Engineer: How does a nanobody grip a surface where acidic loops, which are costly to strip of water, lie beside aromatic strands? The target is a DUF2185 domain-containing protein from Chitinophaga.

Target: MNVAVFTTRYVYREGKPILYVFHHDEDGAWEFIGSDKSVNETDYMIIALEEIIKLDPSVLELADLPLGWAAYRDRTDAPWNLYLME

Starting nanobody: QVQLVESGGGLVQAGGSLRLSCTASGRTSSISRVAWFRQAPGKERDRVSAIALLSGGTWYHDSVKGRFTISRDNAKNTVYLQMNSLKPEDTAVYYCAARIYFYIPVGGVYAYWGQGTQVTVSS

Here is the predicted structure of the unmutated complex.
Amino acid sequence: MNVAVFTTRYVYREGKPILYVFHHDEDGAWEFIGSDKSVNETDYMIIALEEIIKLDPSVLELADLPLGWAAYRDRTDAPWNLYLME
Amino acid sequence: QVQLVESGGGLVQAGGSLRLSCTASGRTSSISRVAWFRQAPGKERDRVSAIALLSGGTWYHDSVKGRFTISRDNAKNTVYLQMNSLKPEDTAVYYCAARIYFYIPVGGVYAYWGQGTQVTVSS
């Protein structure tokens, strides 16, 4: 898989749950983030989409998330709540 | 941590042009995306244009496509909105807003906002 996406080291290295997904309309970028708060740019990672899917296949439920939309959930077994990014 | 200052607003006749600037200071390396919003009296705040600073990708609201151009000068920590062919309905306070790389704010995706600059287009 050759699609690059954004995430955090907390998700990718520490296994924190994915709770927010963004499909940015500026450049089509996908971003997968947990609930961790960070001020360091170095916590941000670019990885292959297939790595996100290995970590949490439930992100496949968002395959049709339109550009400019985001999804949020309270926990990994909760339904996604979709919203338009302001 | 990040401060945004807009400039370049003013009064202009319909058909005219203005260029807005949004200059960032503080921890500017944390900024991933910048957007311009506008709000007319009695109306909701609307996103007008946005730019991803790393990729250079841009987005425009349909009402401004072909008339407005967003651009960046990363060395000056400044984002511009070139507004051409201005119409009276473009009259609003214009705000720049910044999303940072890693933080999820409750209620919105933009962590930092400027104070706004007035644009008034007379017919």
């Amino acid at each position: 898989m050759n699609v690059a996406v954004f995430t955090t080291r907390y998700v990718y290295r520490e296994g924190k749950p994915i709770l927010y997904v963004f499909h940015h309309d500026e450049d089509g970028a996908w971003e997968f983030i947990g609930s961790d708060k960070s001020v360091n740019e170095t916590d941000y990672m670019i990885i292959a989409l297939e790595e996100i899917i290995k970590l949490d296949p439930s992100v496949l439920e968002l395959a049709d998330l339109p550009l400019g939309w985001a999804a949020y959930r309270d926990r990994t077994d909760a339904p996604w709540n979709l919203y338009l990014m302001e | 941590q990040v401060q945004l200052v807009e400039s370049g607003g003013g009064l202009v006749q319909a058909g005219g042009s203005l260029r807005l600037s949004c200059t960032a200071s503080g921890r500017t390396s944390s900024i991933s995306r910048v957007a311009w919003f506008r709000q007319a009296p009695g109306k909701e705040r609307d996103r007008v244009s946005a730019i991803a600073l790393l990729s250079g990708g841009t987005w425009y609201h349909d009402s401004v496509k072909g008339r407005f151009t967003i651009s960046r000068d990363n060395a000056k920590n400044t984002v511009y909105l070139q507004m051409n062919s201005l119409k009276p309905e473009d009259t609003a306070v214009y705000y720049c807003a910044a999303r940072i790389y890693f933080y999820i704010p409750v209620g919105g995706v933009y962590a930092y906002w400027g104070q706004g600059t007035q644009v008034t287009v007379s017919s």

Analyst: Every structure and outcome here is computed, with no experiment to confirm it. Numbering is sequential along each chain, not an antibody scheme. Initially, binder R33 and R47 form salt bridges to the target loop of D25, E26 and D27. In CDR3, binder R99 pairs with target E31, while hydrophobic side chains cover target Y20, F22 and Y44.

Engineer: Which binds more strongly, the starting design or its CDR2 mutant A52D?

Analyst: The starting design, by a large predicted margin. Binder A52 lies at the edge of target E26 and D27, so aspartate probably brings like charges together. The mutant cannot be placed reliably on the target.

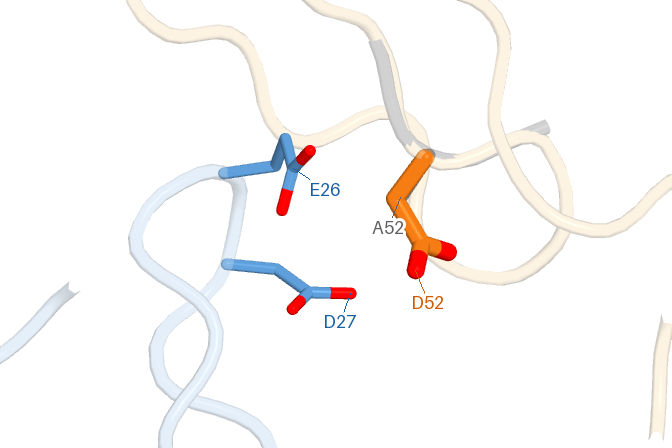
A52D is overlaid on the earlier pose near target E26 and D27, with the old side chain gray, the new one orange and target residues blue. In every panel, a dashed line is a polar contact in that particular model; the text counts only contacts that most of the models share.

Engineer: What is the net effect of G57S, also in CDR2?

Analyst: A large predicted loss in binding. Binder G57 grazes target E26 and D27, and serine leaves no dependable model of the complex. Its hydroxyl may be awkward there, but the contacts don't establish a cause.

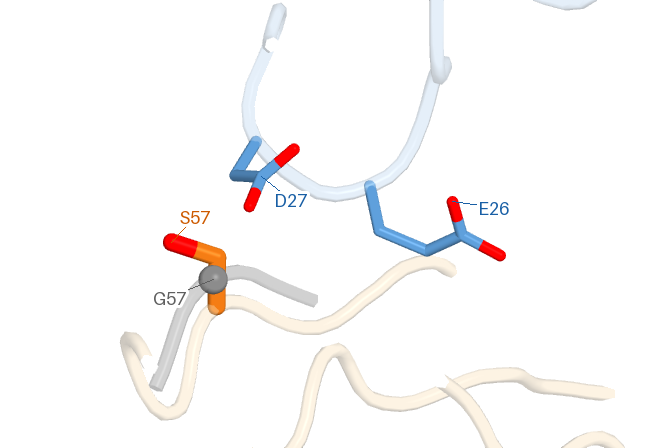
G57S is shown beside target E26 and D27.

Engineer: R33K, G57A and F102A together: keep or toss?

Analyst: Either, as predicted binding is about the same, so the starting design stays. In CDR1, K33 retains the salt bridge to target E26 but not D27, while binder A57 rests against both. In CDR3, A102 gives up the ring's packing against target S38 and Y44 but hydrogen-bonds to Y44 through its backbone. Gains and losses may cancel.

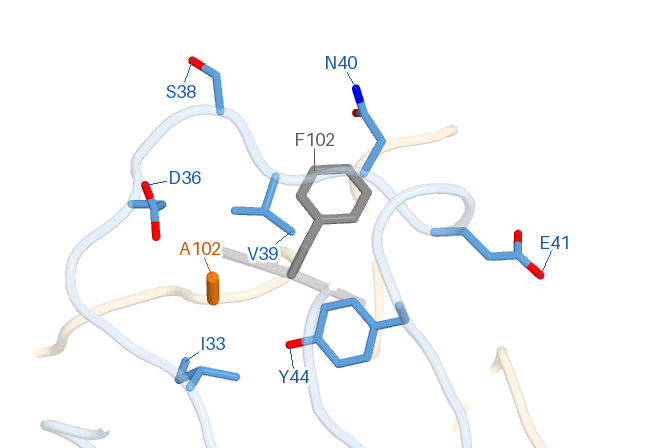
F102A is shown with target S38, V39 and Y44.

Engineer: Is the binder improved by S30R in CDR1?

Analyst: It appears not; predicted binding is far worse. Binder S30 only brushes target E41. Arginine might seem a natural partner for that acid, yet the mutant has no trustworthy pose, and the contacts don't say why.

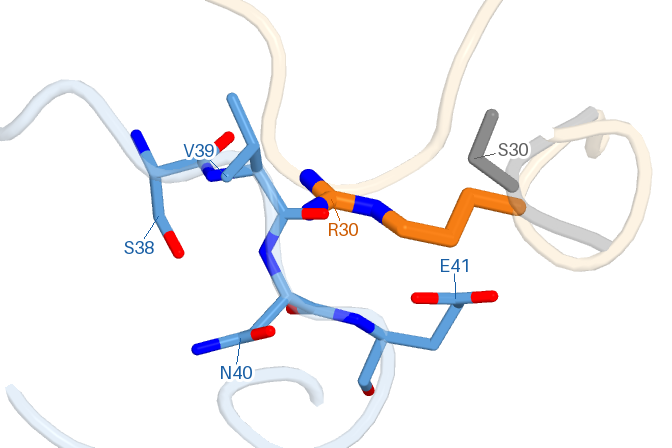
S30R is overlaid on the earlier pose near target N40 and E41.

Engineer: If we swap in Y103Q, does the binder hold on any differently?

Analyst: Yes, it is predicted to hold on better, and this becomes the running best. The CDR3 tyrosine has no consistent partner, whereas glutamine lightly touches target F22, E31 and I33. Shedding an unused ring may help the loop settle.

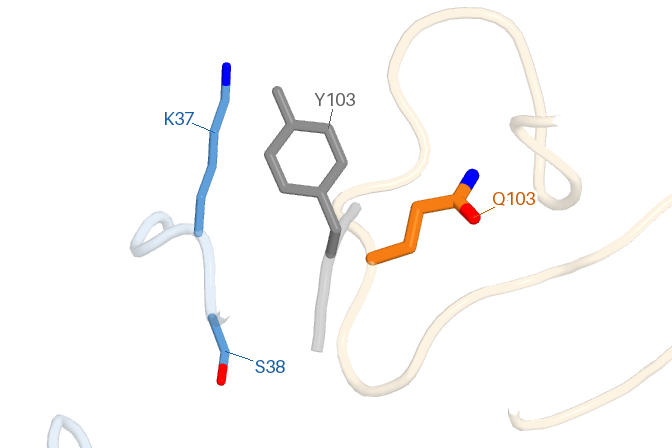
Y103Q is shown near target K37 and S38.

Engineer: How does the mutant with A52M, R99I and Y101W rank against the running best?

Analyst: Far weaker in the prediction, with no reliable placement. Isoleucine cannot keep binder R99's salt bridge to target E31, methionine adds bulk beside target E26 and D27, and tryptophan enlarges a ring lying against target Y44. Any of these could be responsible.

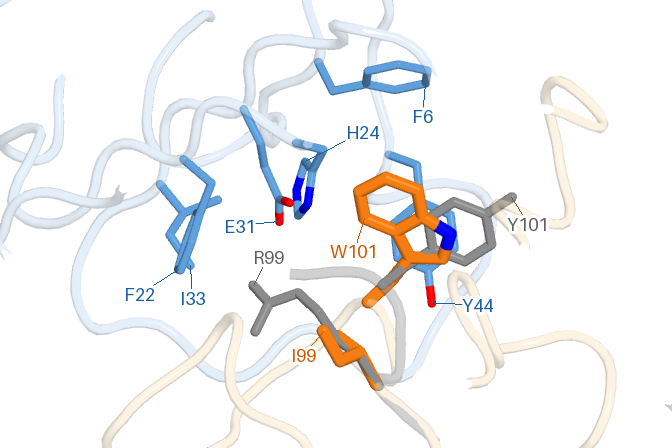
Y101W and R99I are overlaid on the earlier pose near target F22, E31 and Y44.

Engineer: What do L54I, I104V and P105T do to binding overall?

Analyst: They give a predicted net loss. In CDR2, L54 packs against target F6, while I54 merely skims target Y44. In CDR3, V104 still meets target Y20, but T105 loses proline's contact with target Y20 and F22. Poorer coverage of these aromatic rings is a plausible cause, though no edit is isolated.

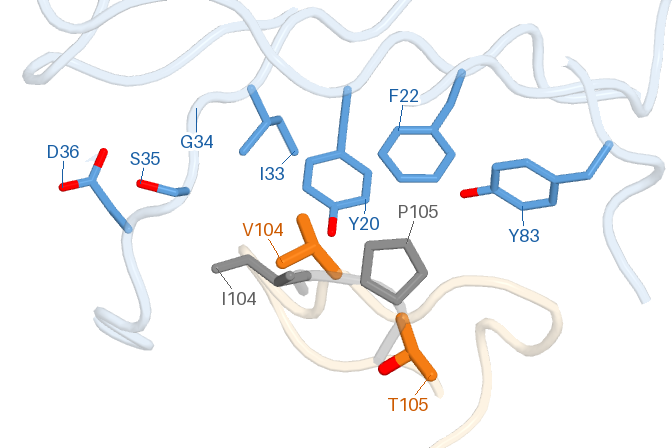
I104V and P105T are shown with target Y20, F22, I33 and Y83.

Engineer: Keep or toss R33Y?

Analyst: Toss; computed binding worsens greatly. Tyrosine still lies against target H24 and hydrogen-bonds to target D27, but arginine's salt bridges to E26 and D27 are gone. A neutral hydrogen bond seems a poor substitute for positive charge at this acidic loop.

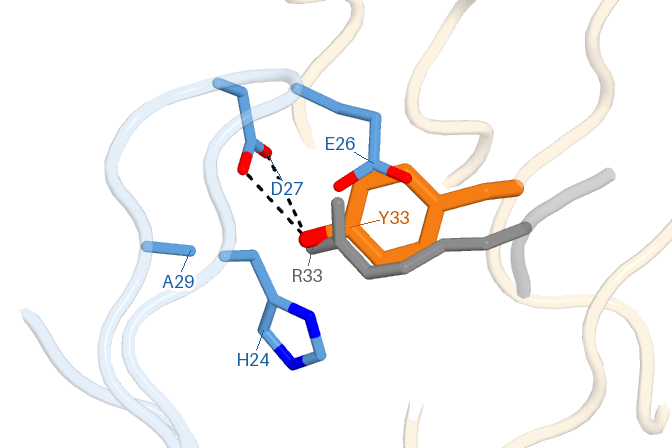
R33Y is shown with target H24, E26 and D27.

Engineer: Do R33N, R99H and Q103Y improve the binder?

Analyst: Apparently not; expected binding falls steeply, and no convincing complex emerges. The edits remove the arginines that pair with target E26, D27 and E31, and restore the earlier tyrosine. Lost charge pairing is a likely contributor, but its share is unknown.

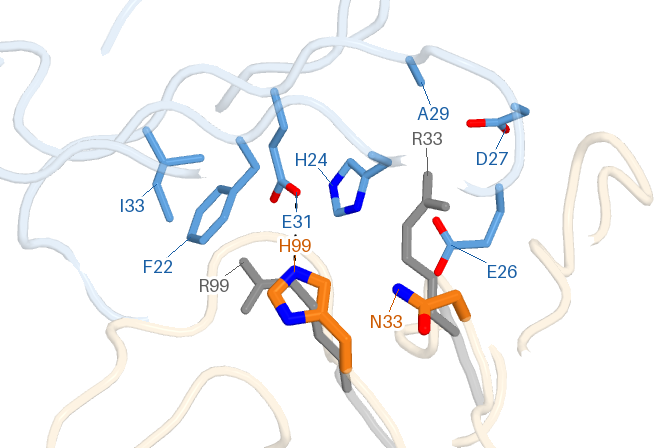
R33N and R99H are shown with target H24, E26, D27 and E31.

Engineer: With R99L alone, does the hold change?

Analyst: Yes, the modelled hold weakens. Binder R99 lies against target F22 and pairs with target E31, while leucine finds no lasting contact. Arginine's long, charged side chain probably suits this mixed aromatic and acidic patch better than a shorter hydrocarbon.

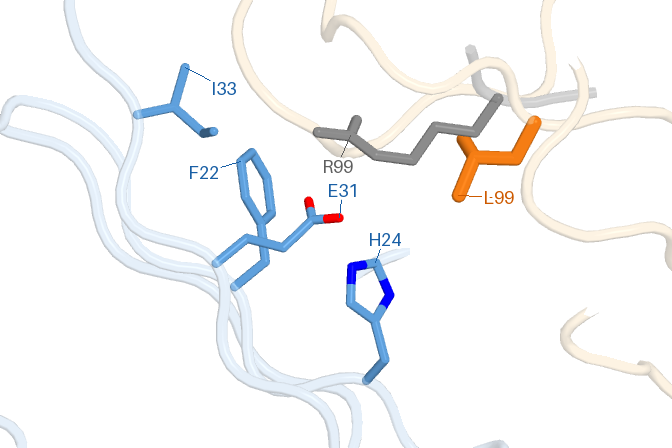
R99L is shown with target F22, H24 and E31.

Engineer: Which binds more strongly, G57E or the running best?

Analyst: The running best is predicted to be far stronger. The edit puts a carboxylate next to target E26 and D27, and the pose becomes uncertain. Repulsion may contribute, but neutral serine also fares badly here, and alanine is tolerated only in a mutant with other edits.

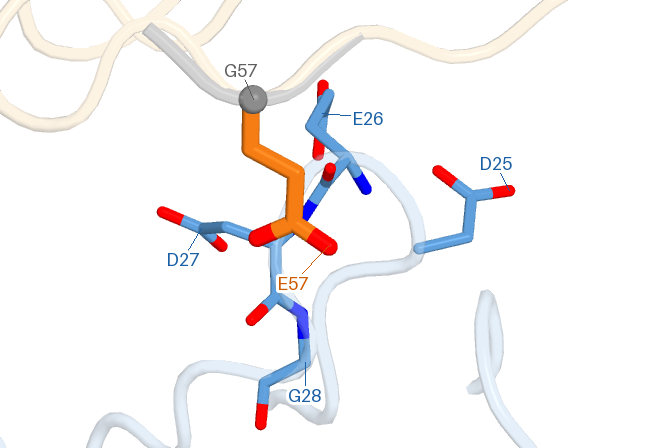
G57E is overlaid on the earlier pose near target D25, E26 and D27.

Engineer: What is the net effect of V109Q in CDR3?

Analyst: A large predicted gain, making this the running best. Both side chains lie against target M85. Elsewhere, binder S29, R99 and Y101 gain packing against target E41, H24 and F6 respectively, while framework F37 leaves target E86. The benefit may come from better seating across the interface, since the local contact doesn't explain it.

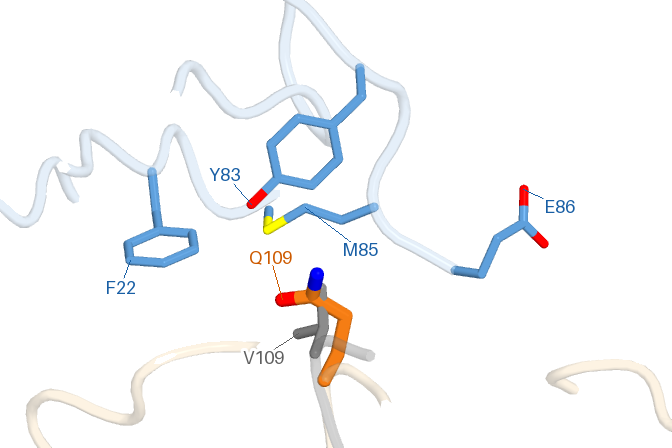
V109Q is shown with target F22, M85 and E86.

Engineer: F102N, Q103Y and Q109V: keep or toss?

Analyst: Toss; predicted binding drops sharply. Binder N102 hydrogen-bonds to the target backbone at D36 and S38 but loses phenylalanine's packing against target I33 and D43. The other edits undo both earlier gains, so asparagine cannot be singled out for blame.

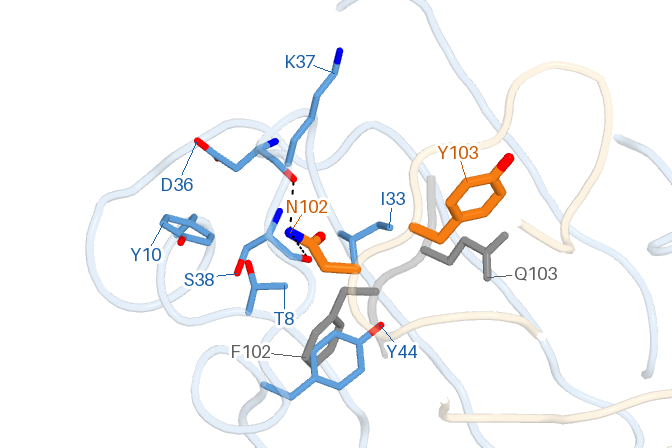
F102N and Q103Y are shown with target I33, D36, S38 and Y44.

Engineer: Is G108K an improvement?

Analyst: It appears not; modelled binding is much worse. Neither residue at this CDR3 position steadily touches the target, yet binder S29, R99 and Y101 lose packing against target E41, F22 and F6. Glycine may permit a loop shape that lysine disfavors.

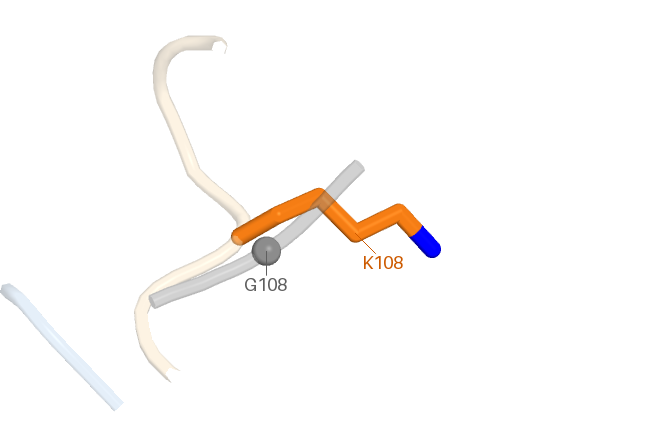
G108K is shown with no target residue close enough to draw.

Engineer: Does swapping in A52P change the binder's hold?

Analyst: Yes, it is predicted to loosen. Proline presses against target D27 and the pose shifts. Binder L54 gains target E41 and Y44, but in CDR1, R27 and S29 lose hydrogen bonds to the target's V39 backbone and E41. That trade seems unfavorable.

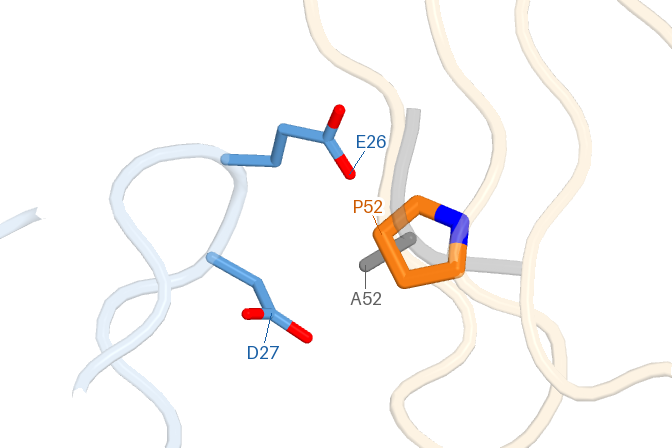
A52P is shown beside target E26 and D27.

Engineer: Rank A52P, F102G and Q109R together against the running best.

Analyst: The mutant is predicted to bind more strongly and becomes the running best. Binder R109 keeps the packing against target M85, hydrogen-bonds to its backbone, touches target E86 and forms a salt bridge with target D25. Binder G102 surrenders the ring's broad packing, and its backbone hydrogen bond moves from target E31 to Y44. Binder P52 again meets target D27 in a shifted pose. Since proline alone hurts, one or both companion edits presumably compensate, but their effects can't be separated.

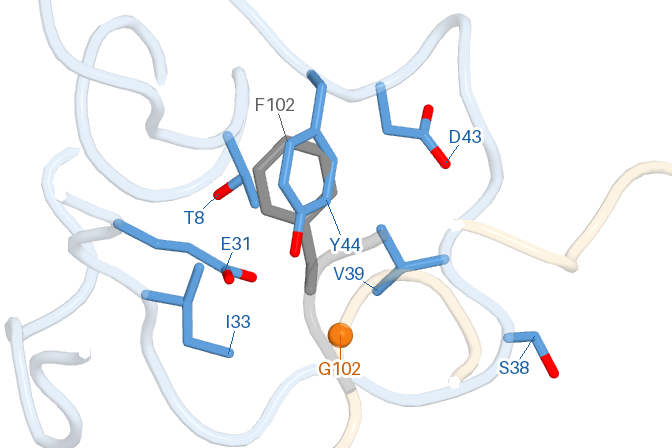
F102G is shown with target E31, I33, S38 and Y44.

Engineer: What net effect does S55T have in CDR2?

Analyst: Essentially none in the prediction, so serine stays. Both hydroxyl side chains hydrogen-bond to target D27. Threonine also reaches target F6, with no evident benefit.

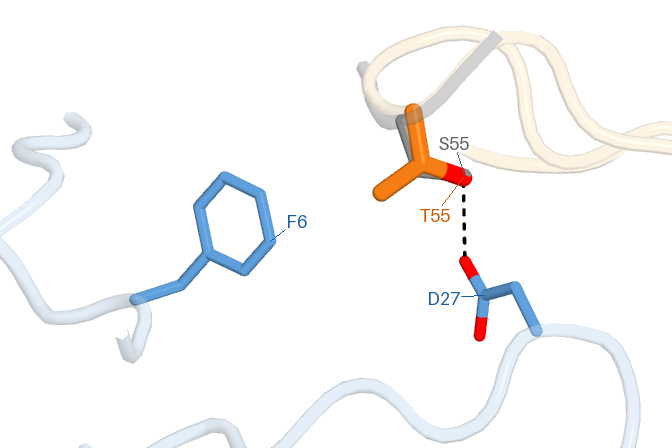
S55T is shown with target F6 and D27.

Engineer: Keep or toss Q103Y on its own?

Analyst: Toss; expected binding worsens. Either residue only brushes target I33, but with tyrosine, binder P105 loses target Y20 and Y83, and binder R99 loses target H24. The ring seems to disturb its CDR3 neighbors, consistent with the earlier gain from removing it.

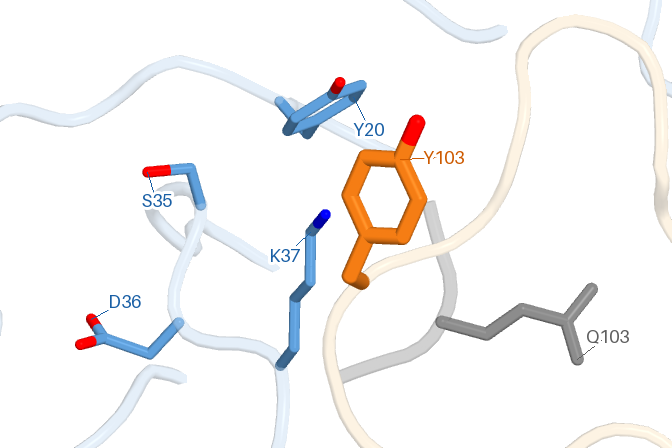
Q103Y is shown near target Y20, S35, D36 and K37.

Engineer: Is the binder improved by R33I, T58N and R109N?

Analyst: It appears not; predicted binding is far worse, and the pose moves. Binder I33 and N109 still touch target E26 and M85 respectively, but the arginines' salt bridges to target D25, E26 and D27 vanish. In CDR2, N58 loses threonine's faint contact with target E26. Lost charge probably matters, though the edits act together.

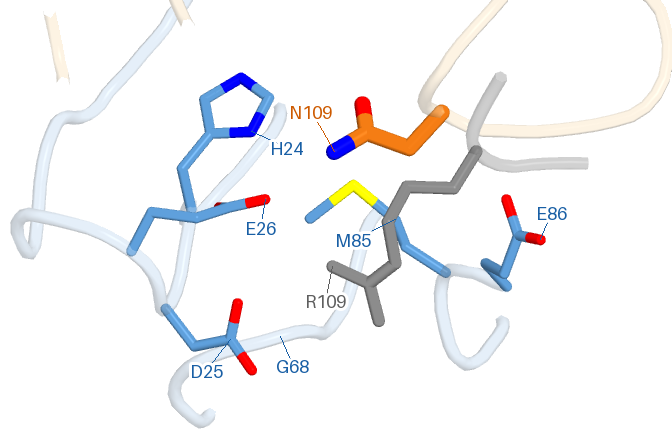
R109N is shown with target D25, M85 and E86.

Engineer: Which design comes out best overall?

Analyst: The one carrying A52P, F102G, Y103Q and V109R relative to the start. It is predicted to bind far better than the starting nanobody, with a confidently modelled interface.

Final design: QVQLVESGGGLVQAGGSLRLSCTASGRTSSISRVAWFRQAPGKERDRVSAIPLLSGGTWYHDSVKGRFTISRDNAKNTVYLQMNSLKPEDTAVYYCAARIYGQIPVGGRYAYWGQGTQVTVSS

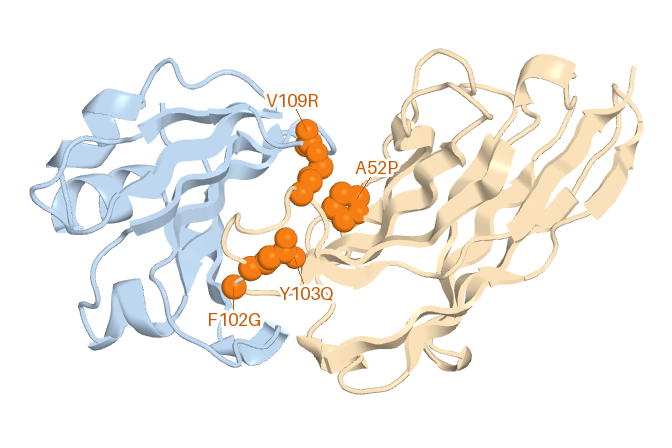
The final complex is shown with the target pale blue, the binder pale orange and side chains that differ from the start as orange spheres.

Engineer: So what does this target want from a binder?

Analyst: The predictions favor positive charge around the target's D25, E26 and D27, supplied by binder R33, R47 and R109, with a hydroxyl at binder position 55 bonding to D27. They also favor arginine over leucine at binder position 99, which ends up against target H24. Binder L54, Y101, I104 and P105 provide hydrophobic cover for target F6, Y20, Y44 and Y83.

Binder positions with little direct contact matter too: glutamine is preferred to tyrosine at 103, and glycine is the safest choice at 57 and 108. Proline at 52 and glycine at 102 are supported only together with R109. The predictions argue against acids at binder positions 52 and 57, against a neutral residue at 33, and against adding positive charge indiscriminately, as at 30 or 108. Charge appears to help where it can reach a particular target carboxylate without disturbing the binder's loops.